Mutating a minibinder against recombination endonuclease VII

The target was recombination endonuclease VII.

Target sequence: MVKHTKKCRICSRYKNITTQFHKCSSEKVINGKTYPVVYRSECKTCRRKGGKAHSSASQKLMKTLNMKRPPIGKPCHNCNKKTEKLIFDHDHDTNQFRGWLCYQCNTAIGNLGDSIEGLKRALRYLENCKT

Starting binder: GPMPSEDMLELYLWFVRELAEFVREGASLSDLRELYEFFKKPMEKQMDYGIPGDILAFERFERVFDTVMELVQ

This is the structural model for those sequences.
Amino acid sequence: MVKHTKKCRICSRYKNITTQFHKCSSEKVINGKTYPVVYRSECKTCRRKGGKAHSSASQKLMKTLNMKRPPIGKPCHNCNKKTEKLIFDHDHDTNQFRGWLCYQCNTAIGNLGDSIEGLKRALRYLENCKT
Amino acid sequence: GPMPSEDMLELYLWFVRELAEFVREGASLSDLRELYEFFKKPMEKQMDYGIPGDILAFERFERVFDTVMELVQ
């Protein structure tokens, strides 16, 4: 039986699979057997309304601190690039606001350990490469 | 412990069934790893919802695969 609808785990409504859910995988042939596309459990509508789970802590803190995102076109606090949307950045240990960052700067600082120490390690690495 | 979501449980049980079939048929190590990677991707995306039982189910998924790979090598 080929199913055309699946139930959204959030709203419990049955919705068209290929148009109302995002893909998790592509179709694949493995050991001579075809494995179908796997789709997310949450429909596109519910995903837009709820936002991403991994960003919810930042959204709650923004609201608690009564802070508003700067308008589109304002500069990143680190690199000064003007972008469409700036990301709320905060100290995860103290919950203090640090600044508004573009996606690239926010990701880069996080990847280096989200700390002064991590950034200093990267700086020392580069300085040692000059000699 | 905490229960996985219905969607994560479905993925896990499907994987275990396919893995058992591949082993029974003598599938190559490459095919076993490809099967693992196919299921790993949607399971990782399912963990984005933050459900604690889903995290535990993913850890079991990893352990089952590692155990099977040790046994068939």

Every structure and every effect on binding described here was computed, not measured.

The first round paired E25Q with L35S, and the design ranked worse than the start. Gln25 kept the hydrogen bond that Glu25 had made to the target's Asn31. Leu35, in the binder's second helix, had rested against the target's Tyr35, whereas serine only grazed Ile30. Losing that hydrophobic cover was the likelier cause, though neither mutation was tested alone.

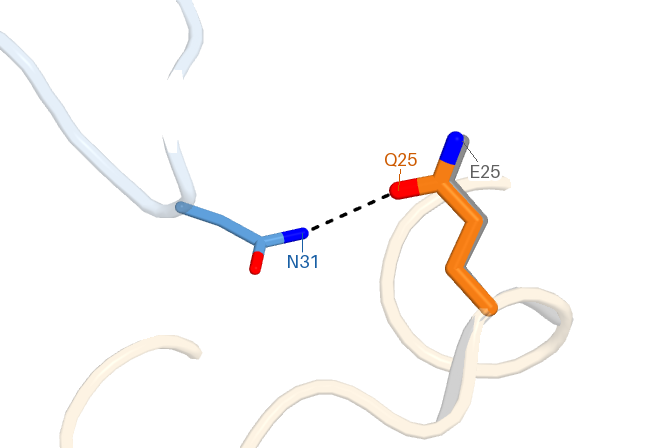
E25Q beside the target's Asn31, with the old side chain in gray, the new one in orange and target residues in blue. Dashes in these pictures mark polar contacts in a single prediction; the text goes by what most predictions agree on, which may be fewer bonds.

D7N, in the first helix, left the ranking about the same. Asn7 still touched the target's Ser41 but lacked the aspartate's hydrogen bond to it, suggesting that this bond mattered little. The starting design was kept.

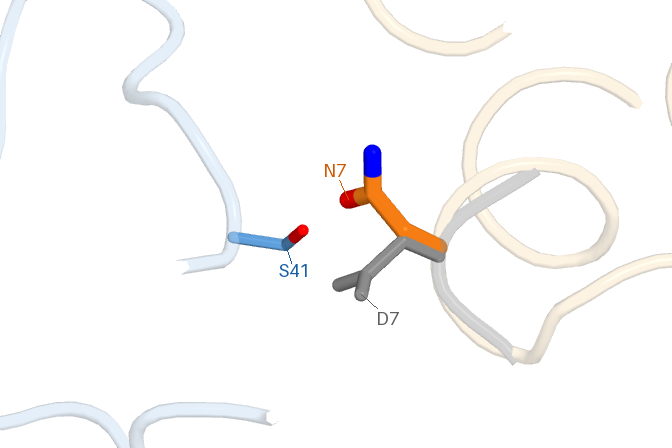
D7N next to the target's Ser41.

With E18R and P42L together, the design ranked far worse. The binder's Glu18 had formed a salt bridge with the target's Lys33 and a hydrogen bond to its Tyr35, while Pro42 sat against the target's Cys24 and Val38. The mutant could not be placed reliably, so its contacts were unknown. Charge repulsion near Lys33 or crowding by leucine could have been responsible.

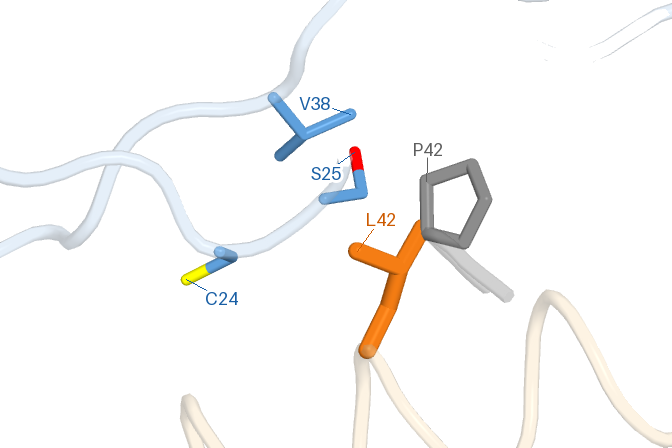
P42L with the target's Cys24, Ser25 and Val38.

Next came Q46E and I51L, which gave a better predicted binder and became the best design so far. In the second helix, Glu46 retained the glutamine's hydrogen bond to the target's Ser41, added one to that residue's backbone and formed a salt bridge with Arg40. The binder repositioned, and loop residue 51 exchanged a glancing contact with the target's Arg9 for packing against Arg69. An acid plausibly suited this arginine-rich surface, but the round could not separate the two mutations.

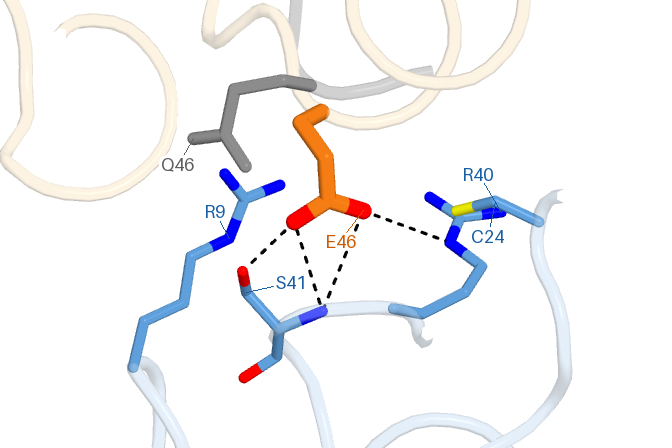
Q46E among the target's Arg9, Cys24, Arg40 and Ser41.

On that new background, P42A ranked worse. Alanine still reached the target's Val38 but no longer Cys24, and the binder's Glu46 lost its salt bridge with Arg40. The proline ring seemed to fill this spot in a way that a methyl group could not.

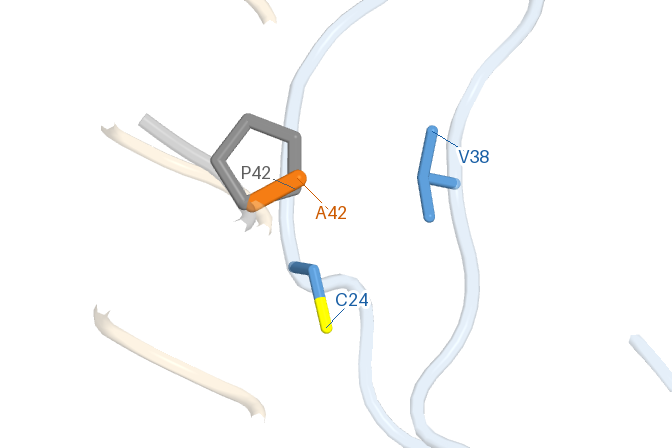
P42A beside the target's Cys24 and Val38.

Y49T also produced a poorer predicted binder. In the best design so far, Tyr49, at the end of the second helix, lay against the target's Lys63 and made a backbone hydrogen bond to Gln59. Threonine bonded to the target's Arg9 instead, the binder moved, and the bridge from Glu46 to Arg40 disappeared. A small polar group was apparently no substitute for the broad ring.

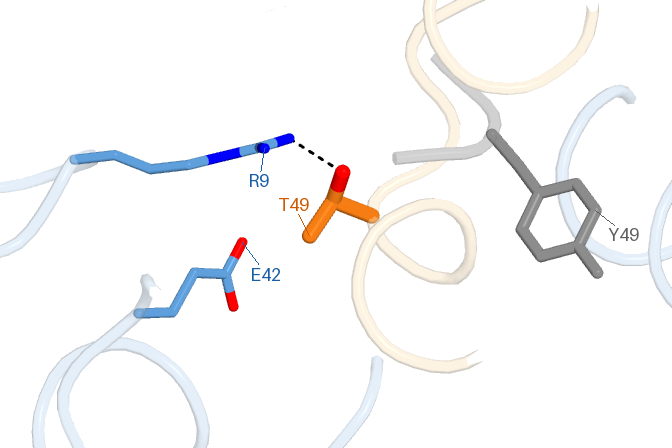
Y49T with the target's Arg9 and Glu42.

L51Q made no real difference to the ranking. The leucine's contact with the target's Arg69 vanished, and glutamine found no consistent partner. Leu51 stayed, but its small apparent contribution pointed to Glu46 as the source of the earlier gain.

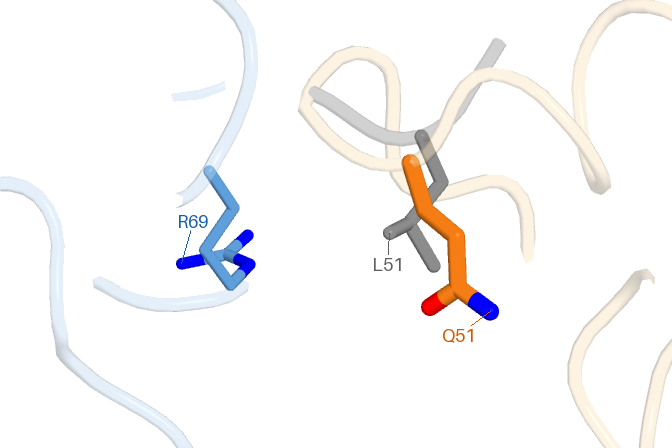
L51Q near the target's Arg69.

D31A, early in the second helix, ranked far better and was carried forward alongside Q46E and I51L. Both aspartate and alanine touched the target's Asn31, so the local contacts did not explain the gain. Alanine may have helped by favoring the helix and removing a charge that is costly to shield from water. The binder also settled differently: its Ser5 bonded to the target's Arg9, its Glu6 paired with Lys7, and its Lys41 bonded to the backbone of Cys24. The hydrogen bonds from its Asp7 and Glu25 were lost.

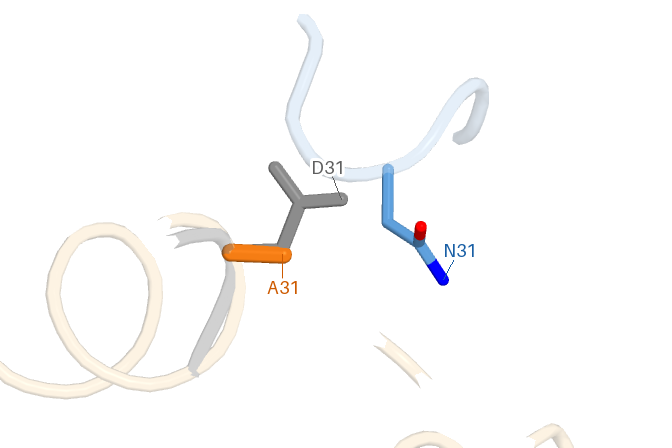
D31A against the target's Asn31.

The ranking held roughly steady with I55E, in the third helix. Isoleucine had only brushed the target's Ile72, and glutamate formed a salt bridge with Lys68 as the binder shifted. Such a peripheral ion pair may barely repay the water it displaces, and the mutation was not kept.

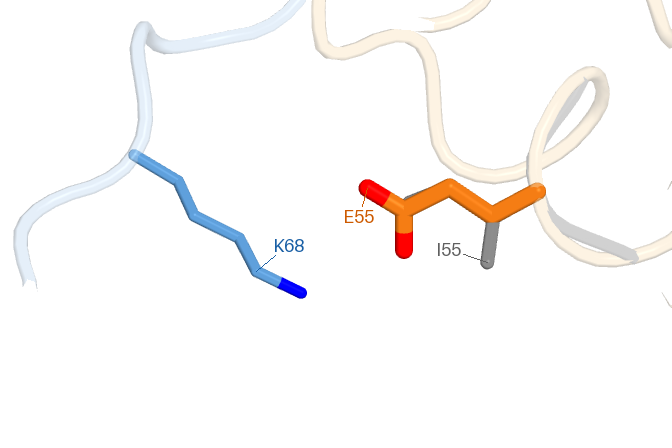
I55E with the target's Lys68.

Combining E34F with G50T gave a far poorer predicted binder. Phe34, in the second helix, touched the target's Ile30 just as glutamate had. Gly50, in the following loop, had skimmed the target's Ile72, Thr83, Glu84 and Lys85, while threonine made no lasting contact. The binder moved and lost the bonds its Ser5, Glu6 and Lys41 had gained with D31A. Either mutation could have been at fault.

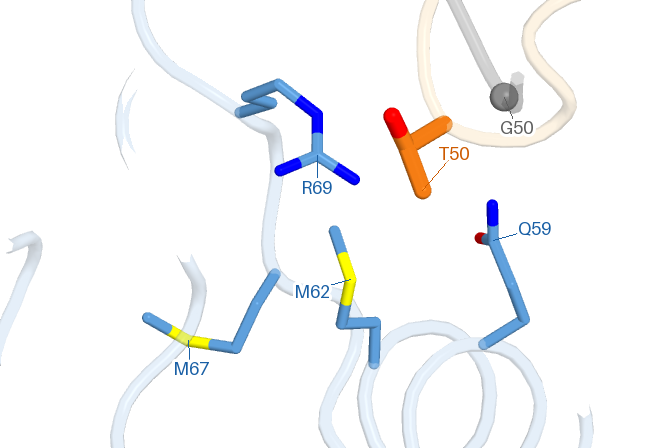
G50T with the target's Gln59, Met62, Met67 and Arg69.

G50D on its own ranked far worse too. Asp50 gained a salt bridge with the target's Arg69, yet the binder was displaced and the same bonds from Ser5, Glu6 and Lys41 disappeared. Glycine can adopt backbone angles that other residues resist, and needs almost no room. The loop probably depended on one of those properties, which would also fit the threonine result.

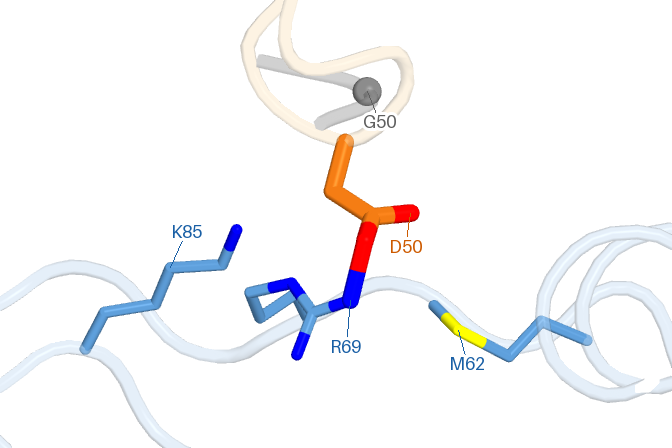
G50D among the target's Met62, Arg69 and Lys85.

F38Y ranked about level with the best design so far. Phe38, midway along the second helix, lay against the target's Lys28, Ile30, Tyr35 and Val38. Tyrosine kept all but Lys28 and added hydrogen bonds involving Ser25 and the backbone of Pro36. The shared aromatic ring seemed to do the work, and phenylalanine stayed.

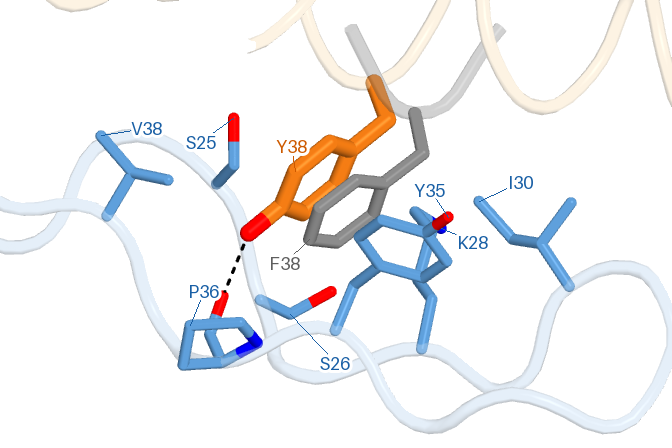
F38Y surrounded by the target's Ser25, Ser26, Lys28, Ile30, Tyr35, Pro36 and Val38.

When A31Y was combined with P42L, the design ranked far worse. Tyr31 reached the target's Ile30 as well as Asn31, and Leu42 touched Cys24 and Val38 as proline had. Even so, the binder moved, and its Ser5 and Glu6 lost their bonds to the target. Added bulk at either site may have disturbed the fit, but the blame could not be divided.

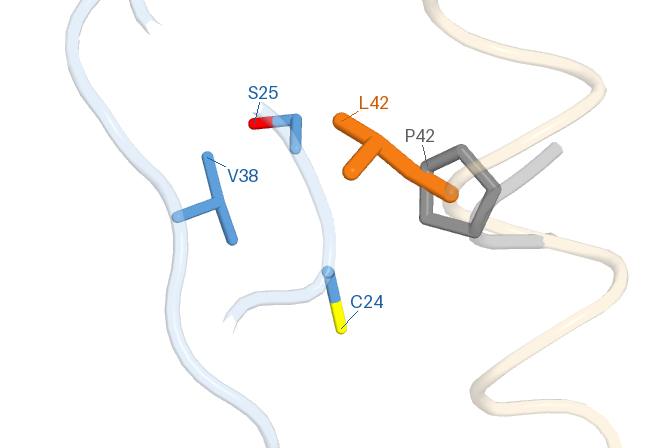
P42L alongside the target's Cys24, Ser25 and Val38.

E46Q, which restored the original glutamine, made a far poorer predicted binder. In the best design so far, Glu46 now formed its salt bridge with the target's Arg9. Glutamine preserved the hydrogen bonds to Arg9 and Ser41 but could not supply the ion pair, and the bonds from the binder's Ser5 and Glu6 went too. Since the two side chains are nearly the same shape, this was good evidence that the negative charge mattered.

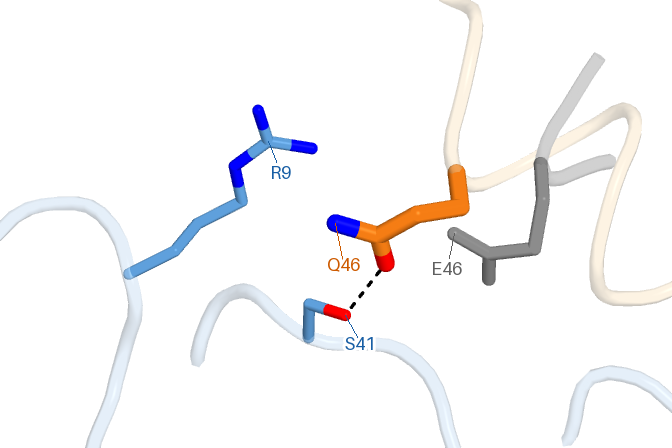
E46Q between the target's Arg9 and Ser41.

A round with K45Y and Y49N ranked worse. Tyr45 removed the positive charge that the binder's Lys45 had held near the target's Arg40, and touched both Arg40 and Cys24. Tyr49, however, had by now been covering the target's Arg9, Ile10 and Glu42, with a hydrogen bond to the last, and asparagine reached only Arg9. Losing that ring may have outweighed any relief of repulsion, although K45Y was never tested separately.

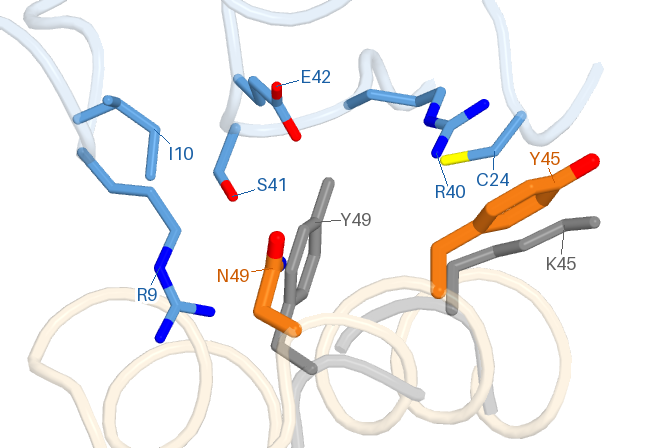
Y49N and K45Y with the target's Arg9, Ile10, Cys24, Arg40, Ser41 and Glu42.

D7H together with G50A yielded a poorer predicted binder. His7 remained against the target's Ser41 and added a hydrogen bond to the backbone of Tyr39, while Ala50 touched the target's Tyr103. The binder's Ser5 lost its bond to Arg9, and its Trp14 lost contact with Val38. The earlier results at position 50 made the alanine the stronger suspect, without clearing the histidine.

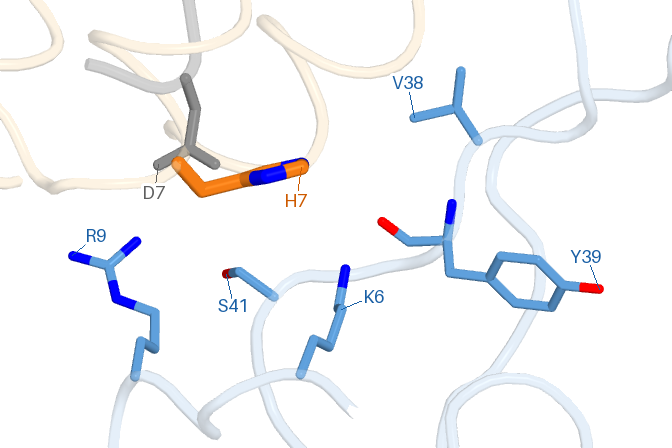
D7H near the target's Lys6, Arg9, Val38, Tyr39 and Ser41.

Y49Q ranked far worse. Glutamine touched and hydrogen-bonded to the target's Arg9 but gave up Ile10 and Glu42, and the binder's Glu6 and Lys41 lost their bonds to the target. As with threonine and asparagine, a smaller polar side chain seemed unable to replace the tyrosine's flat surface.

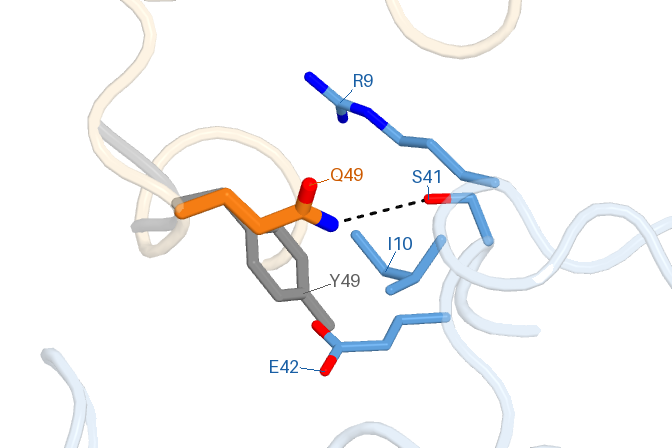
Y49Q with the target's Arg9, Ile10, Ser41 and Glu42.

The best design overall carried D31A, Q46E and I51L. It ranked far better than the start, and its interface was predicted with confidence.

Final binder: GPMPSEDMLELYLWFVRELAEFVREGASLSALRELYEFFKKPMEKEMDYGLPGDILAFERFERVFDTVMELVQ

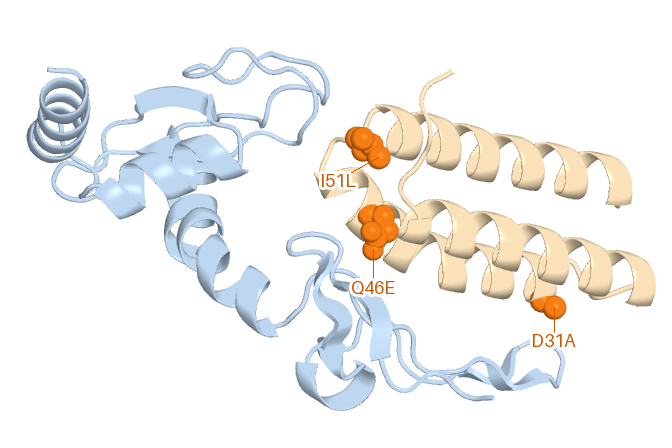
The whole final complex, with the target in pale blue, the binder in pale orange and side chains that differ from the start as orange spheres.

The predictions favored a binder that covered the target's Ile30, Tyr35, Pro36 and Val38 with hydrophobic side chains. The binder's Trp14, Phe22, Leu35 and Phe38 provided these, with tyrosine equally acceptable at 38, while its Glu18 paired with the target's Lys33. Of those positions only 38 was tested alone, so the case for the others rested mainly on modelled contacts. Nearby, alanine was much preferred to aspartate at binder position 31, and proline to alanine at 42.

Around the target's Arg9 and Ser41, the predictions favored a negative charge at binder position 46, a tyrosine ring at 49 and glycine at 50. Binder positions 7, 51 and 55 tolerated the single substitutions tried. They argued against neutralizing Glu46, shrinking Tyr49 or replacing Gly50, and less directly against leucine at 42. Extra salt bridges to the target's Lys68 or Arg69 were no guarantee of a better predicted binder, particularly when established contacts were lost in exchange.